User: The target is bacterial thioredoxin: MGSSHVIEVNDLNFAQEVLQTDTPVLVDFSASWCAPCKRLAPIVDEIAAETAGEVKVVKLDVDASPEAAQRFGIRGLPTVVAFQKGEPVGRHVGLTNKKTLLALLGR

The starting nanobody is: QVQLQESGGGLVEAGGSLRLSCLGSGLAFRLNYTGWFRQAPGKEREFVASINRNTGTANYADSVKGRFTISRDNAKNTVYLQMSSLKPEDTAVYYCAGSLSSGKLVWGQGTQVTVSS

Here is the predicted structure of the unmutated complex.
């Protein structure tokens, strides 16, 4: 379940959308076979809508785009990683709630 | 290996349309994504669009969303960029790129698109 507020990224545009921006970014690392990823998706959608213009929220399919997942050591799904000015500043592995994910960016 | 060759660039008036093609050869069927970047004079190369070769799922940069459509023909190892409602700011060299399963990018040679006002 996708939202127009969540940007899909892949190995071609990850650097531009996540690493080469001053906007804080939440990256939802997921896969189509991952049931808890599907349960996290509406929470990620809510964050994207609530923080539009302040936080960029993106989703990456680790099977189709494995480079970023390998680079950042993604071992389990879902994993959400917060980025600030191209650097990871927090991460959470597993299903969680909105408050925990916002806290990755100090909110 | 994988090689990518662009075609279809040219001069077009503002508001016009062009269709770019990206022909893959060699092991092009192994690309997960193929897409387009562009580089205007004096600017950094920027992402334009990508397509998942297996699912057909497309992504677009905000600046081209609603005006450009990416598509693929896997039987011909070709990816297309249909550009419509072109603006002078779309003037650039357009590069085809593909992502290998290793994460490495493969680039074409580029094709010039010039949009006159």
């Amino acid at each position: 379940m996708g939202s127009s507020h969540v940007i899909e990224v892949n190995d071609l545009n990850f650097a531009q959308e996540v690493l080469q921006t001053d906007t804080p970014v939440l990256v939802d690392f997921s896969a189509s076979w991952c049931a808890p990823c599907k349960r996290l998706a509406p929470i990620v959608d809510e964050i994207a809508a609530e923080t539009a213009g302040e936080v960029k929220v993106v989703k990456l399919d680790v099977d189709a785009s494995p480079e970023a997942a390998q680079r950042f050591g993604i071992r389990g799904l879902p994993t959400v990683v917060a980025f600030q000015k191209g650097e990871p500043v927090g991460r959470h592995v597993g299903l969680t709630n909105k408050k925990t994910l916002l806290a990755l960016l100090g909110r | 290996q994988v090689q990518l060759q662009e075609s279809g660039g040219g001069l077009v008036e503002a508001g016009g349309s062009l269709r770019l093609s990206c022909l893959g050869s060699g092991l092009a069927f192994r690309l997960n994504y193929t897409g387009w970047f562009r580089q205007a004079p004096g600017k950094e190369r920027e992402f334009v669009a990508s397509i998942n070769r297996n699912t057909g799922t497309a992504n677009y940069a905000d600046s081209v969303k609603g005006r450009f459509t990416i598509s693929r023909d896997n039987a011909k190892n070709t990816v297309y960029l249909q550009m419509s409602s072109l603006k002078p700011e779309d003037t650039a060299v357009y590069y085809c790129a593909g992502s290998l399963s290793s994460g490495k990018l493969v680039w074409g040679q580029g094709t010039q698109v010039t949009v006159s006002s």

How does it sit on the target?

Reply: All structures and binding outcomes here are computed, not measured. Numbering is sequential along each chain, with no antibody scheme.

The nanobody's Tyr33, Phe37 and Ser99 gather around target Leu12. Asn32 and Tyr33 in CDR1 meet target Ala64, while framework Phe47 reaches target Asn13 and Gln16. In CDR2, Ser50 hydrogen-bonds to target Asn10, and Asn59 to the backbone of target Glu8.

User: With that as the parent sequence, what does Tyr33Leu/Gly98Leu do?

Reply: It is predicted to bind much worse. No reliable placement emerges. Leucine may not replace the tyrosine ring's coverage of target Asn10, Leu12 and Ala64, and position 98 may lack room for a side chain.

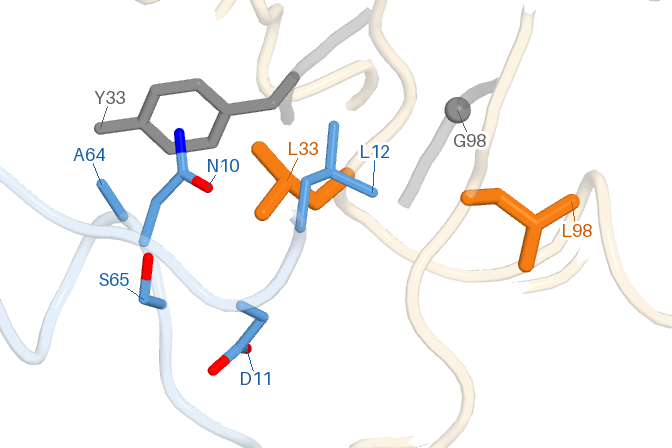
Tyr33Leu/Gly98Leu near target Asn10, Leu12 and Ala64, with old side chains gray, new ones orange and target residues blue. In every panel, a dashed line is a polar contact in that particular model; the text counts only contacts that most of the models share.

User: And Tyr33Thr/Ala97Leu?

Reply: This is expected to be a far weaker binder, and its position is uncertain. Threonine is much smaller than the ring it replaces, while Leu97 adds bulk where alanine only grazes target Leu12. Either could be responsible.

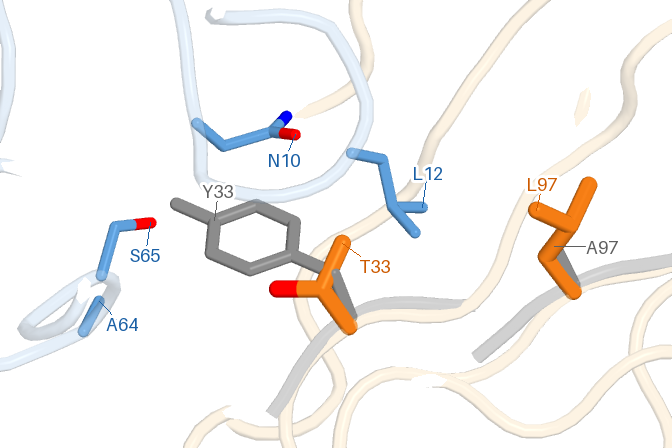
Tyr33Thr/Ala97Leu overlaid on the parent's pose, near target Asn10, Leu12 and Ala64.

User: What about Thr57Tyr/Asn59Ser?

Reply: The pair is predicted to strengthen binding greatly and becomes the parent sequence. Where Thr57 hardly reaches target Glu8, Tyr57 lies against it and hydrogen-bonds to its backbone. Ser59 keeps asparagine's backbone bond but not its packing. Binder Tyr33 and Asn52 also gain hydrogen bonds to Glu8. Tyrosine's reach plausibly helps organize this cluster, though the two replacements share the credit.

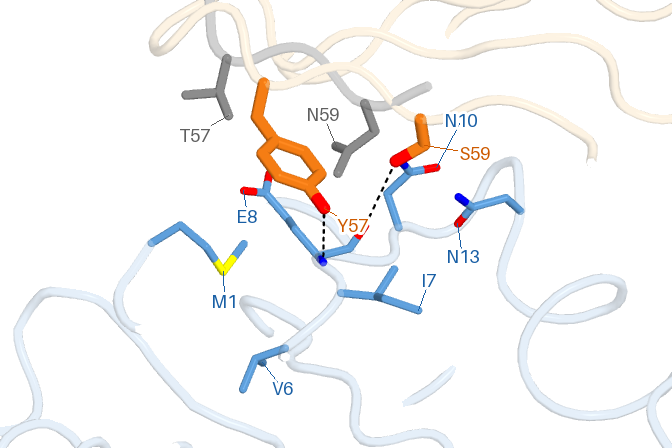
Thr57Tyr/Asn59Ser beside target Glu8, Asn10 and Asn13.

User: How does Tyr57Phe/Ser102Phe fare?

Reply: It is predicted to bind far worse, without a dependable pose. Phe57 lacks the hydroxyl that probably bonds to target Glu8, and Phe102 may crowd target Pro66 and Gln70, which serine only brushes.

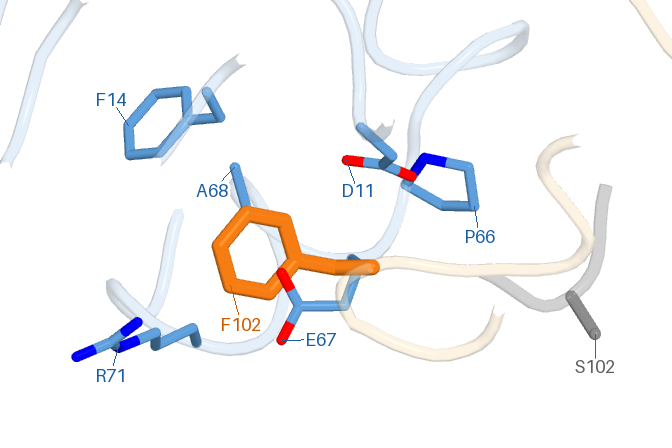
Ser102Phe overlaid on the parent's pose, near target Pro66 and Glu67.

User: Thr34Met/Tyr57Ile?

Reply: A much weaker binder is expected. Ile57 gives up tyrosine's packing and hydrogen bond at target Glu8, and binder Tyr33 and Asn52 lose their bonds to it too, suggesting these contacts support one another. Position 34 stays marginal to target Leu12.

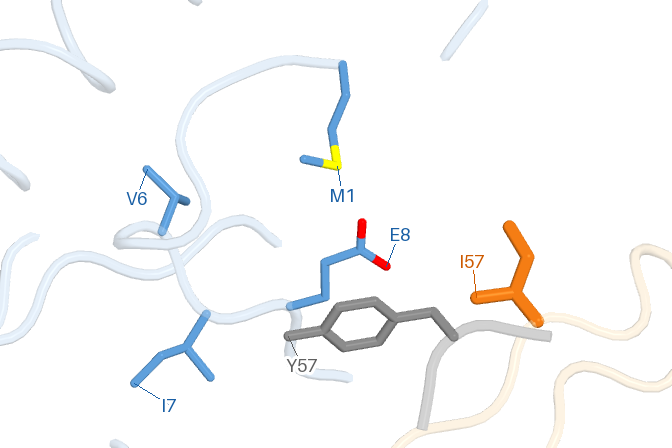
Tyr57Ile beside target Val6, Ile7 and Glu8.

User: What happens with Tyr57Thr/Ser101Thr?

Reply: This round is predicted to weaken binding sharply. Thr57 appears too short to hold target Glu8, and binder Asn52 loses its bond there. Binder Ser99 and Leu105 also stop resting on target Leu12. Either residue at 101 merely skims target Pro66.

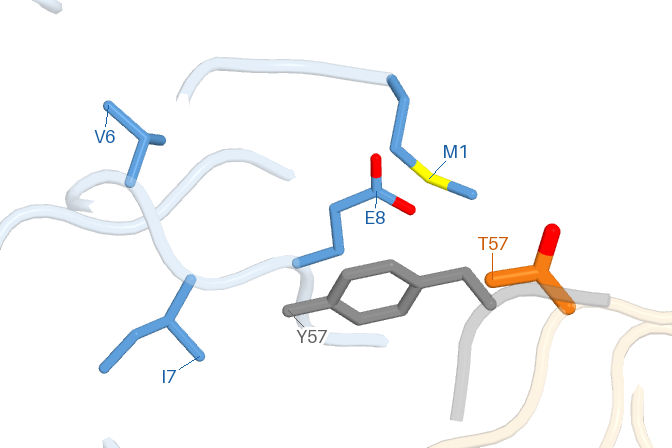
Tyr57Thr beside target Val6, Ile7 and Glu8.

User: And Thr34Met/Asn54Ile?

Reply: It is predicted to bind worse. Before and after, position 34 only brushes target Leu12 and position 54 has no lasting target contact, so the contacts do not explain it.

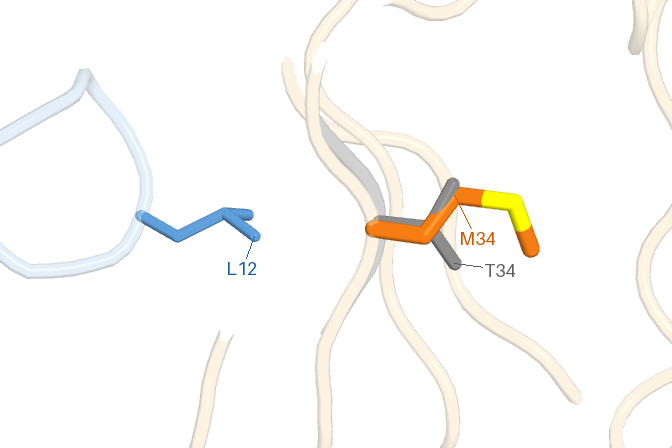
Thr34Met near target Leu12.

User: What of Thr34Met/Leu105Lys?

Reply: This is expected to be a stronger binder, and both replacements enter the parent sequence. Lys105 preserves leucine's contact with target Leu12 and adds a salt bridge to target Glu67. A hydrocarbon stem with a positive tip suits these neighboring nonpolar and acidic residues. That is the likelier cause, though Met34, still peripheral, may contribute. Binder Ser59 loses its bond to target Glu8.

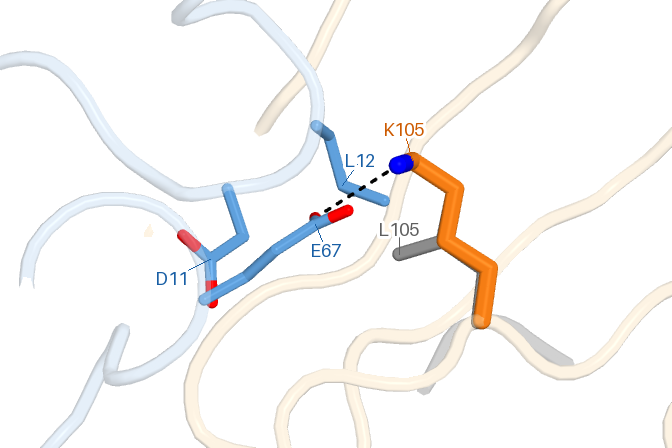
Leu105Lys beside target Asp11, Leu12 and Glu67.

User: Phe29Ser/Asn32Val?

Reply: It is predicted to bind better and takes over as the parent sequence. Val32 rests against target Ala64, as asparagine does, and neither residue at 29 steadily meets the target. Valine may suit alanine's methyl group, but the contacts give no clear reason.

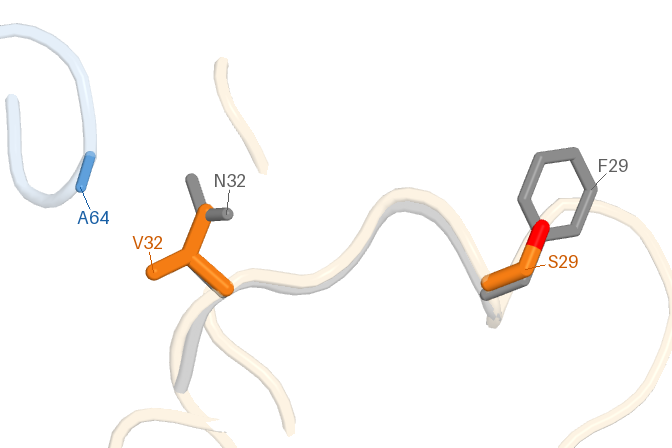
Phe29Ser/Asn32Val with target Ala64.

User: How about Tyr57Ser/Lys105Leu?

Reply: These replacements are predicted to weaken binding. Ser57 hydrogen-bonds to target Glu8 but lacks the ring's packing. Leu105 still meets target Leu12 but cannot form the salt bridge to target Glu67, and binder Ser99 loses its packing against Leu12.

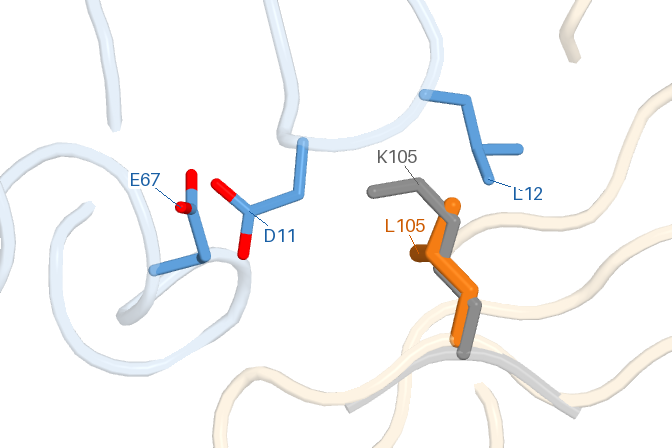
Lys105Leu beside target Asp11, Leu12 and Glu67.

User: And Val32Asn/Lys105Arg?

Reply: A weaker binder is expected. Arg105 retains the contact with target Leu12 and the bridge to target Glu67, even adding a hydrogen bond to target Asp11's backbone. Asn32 still meets target Ala64. The contacts leave the decline unexplained.

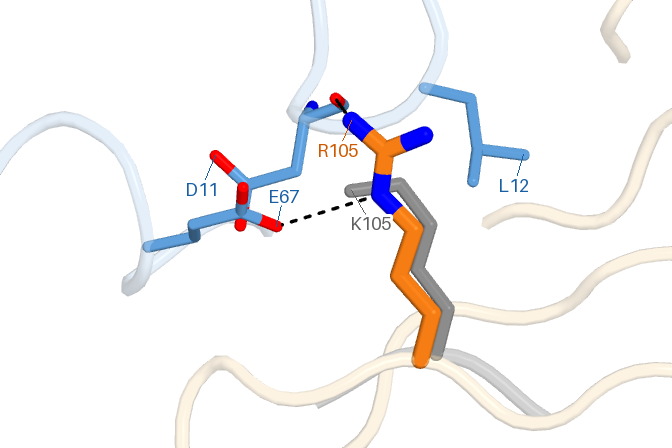
Lys105Arg beside target Asp11, Leu12 and Glu67.

User: What does Gly35Ser/Tyr57Asn do?

Reply: It is predicted to bind much worse, with no trustworthy placement. Asparagine probably cannot cover target Glu8 as tyrosine does, and Ser35 may intrude on space that glycine leaves near target Leu12.

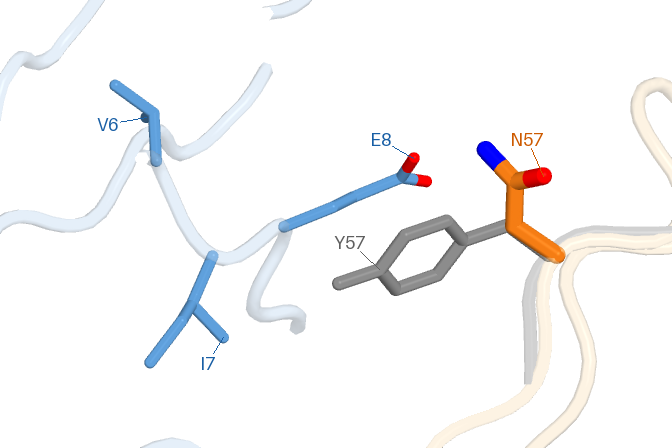
Tyr57Asn overlaid on the parent's pose, near target Val6, Ile7 and Glu8.

User: Tyr33Trp/Ser99Asp?

Reply: This pair is predicted to weaken binding greatly, and the pose is unresolved. Tryptophan may be too large for Tyr33's site and lacks its hydroxyl for bonding to target Glu8. Asp99 would put a charge where serine touches the target's nonpolar Leu12.

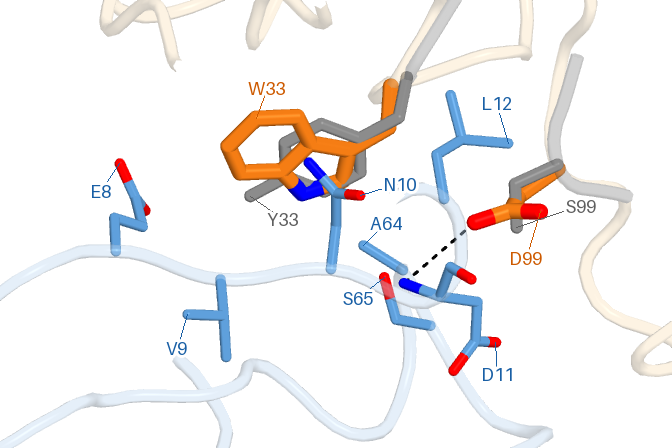
Tyr33Trp/Ser99Asp near target Glu8, Asn10, Leu12 and Ala64.

User: What about Met34Leu/Ala97Trp?

Reply: It is expected to be a far weaker binder. Both original residues scarcely reach target Leu12, and the variant has no convincing pose. Bulky tryptophan might distort the nanobody's binding face, though the contacts cannot confirm that.

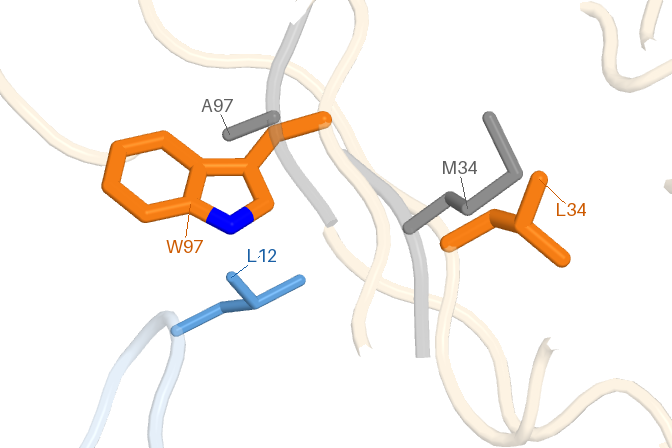
Met34Leu/Ala97Trp near target Leu12.

User: And Tyr57Phe/Ser59Lys?

Reply: The variant is predicted to bind far worse and cannot be placed reliably. In the parent sequence, Tyr57 hydrogen-bonds to target Glu8 and Ser59 to target Asn13. Removing both hydroxyls may break those links, and lysine may be too long here.

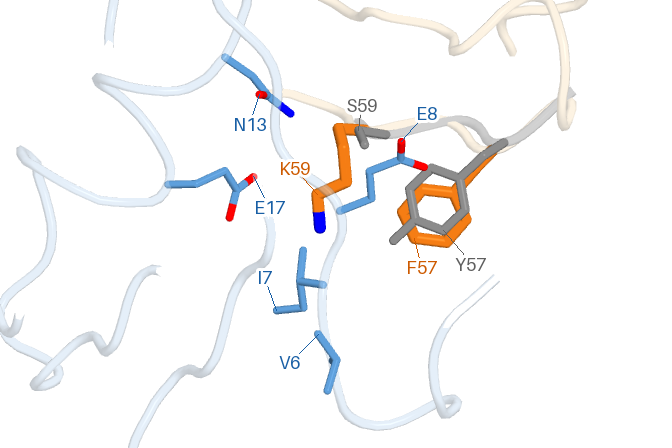
Tyr57Phe/Ser59Lys near target Glu8, Asn13 and Glu17.

User: How does Val32Asn/Tyr57Thr fare?

Reply: A much weaker binder is expected. Thr57 touches target Glu8 but loses the backbone hydrogen bond, while Asn32 stays against target Ala64. The missing bond is a plausible cause, although both rounds restoring Asn32 fall behind.

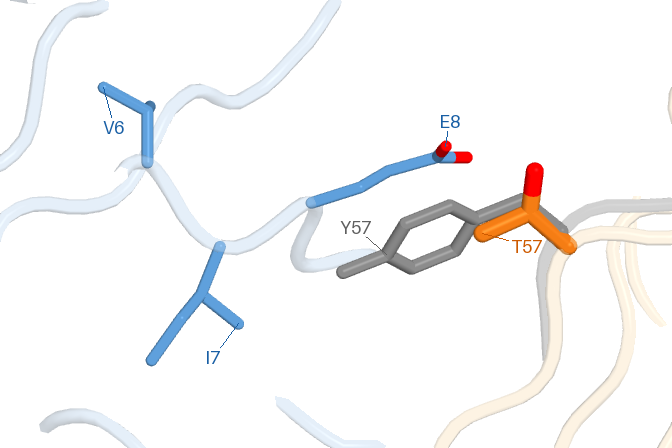
Tyr57Thr beside target Val6, Ile7 and Glu8.

User: Which design leads overall?

Reply: The one carrying Phe29Ser/Asn32Val/Thr34Met/Thr57Tyr/Asn59Ser/Leu105Lys, which is predicted to bind far better than the start and has a confidently modelled interface.

Its sequence is: QVQLQESGGGLVEAGGSLRLSCLGSGLASRLVYMGWFRQAPGKEREFVASINRNTGYASYADSVKGRFTISRDNAKNTVYLQMSSLKPEDTAVYYCAGSLSSGKKVWGQGTQVTVSS

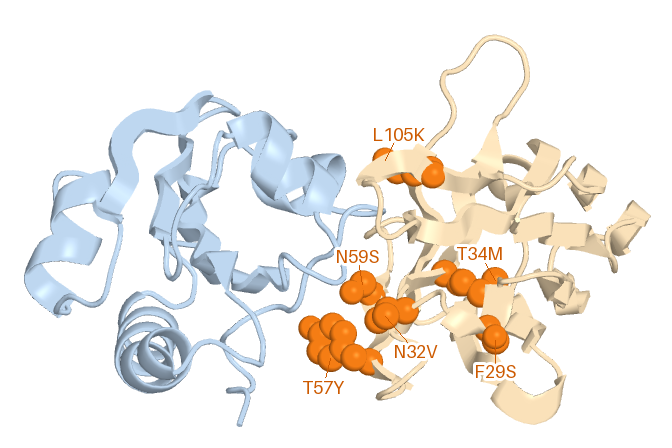
The final complex, with the target pale blue, the binder pale orange and side chains that differ from the start as orange spheres.

User: What does this target want from a binder?

Reply: The predictions favor hydrogen-bonding side chains around target Glu8: tyrosines at binder positions 33 and 57, which also supply rings for packing, supported by Asn52. Target Leu12 sits among binder Phe37, Phe47, Ser50, Ser99 and Lys105, whose positive tip pairs with target Glu67. Small polar Ser50 and Ser59 bond to target Asn10 and Asn13, and nonpolar Val32 meets target Ala64.

They disfavor replacing either tyrosine, even with another aromatic, adding bulk at binder positions 35, 97, 98 or 102, and introducing Lys59 or Asp99. Because every round pairs two replacements, these single-position preferences remain inferences.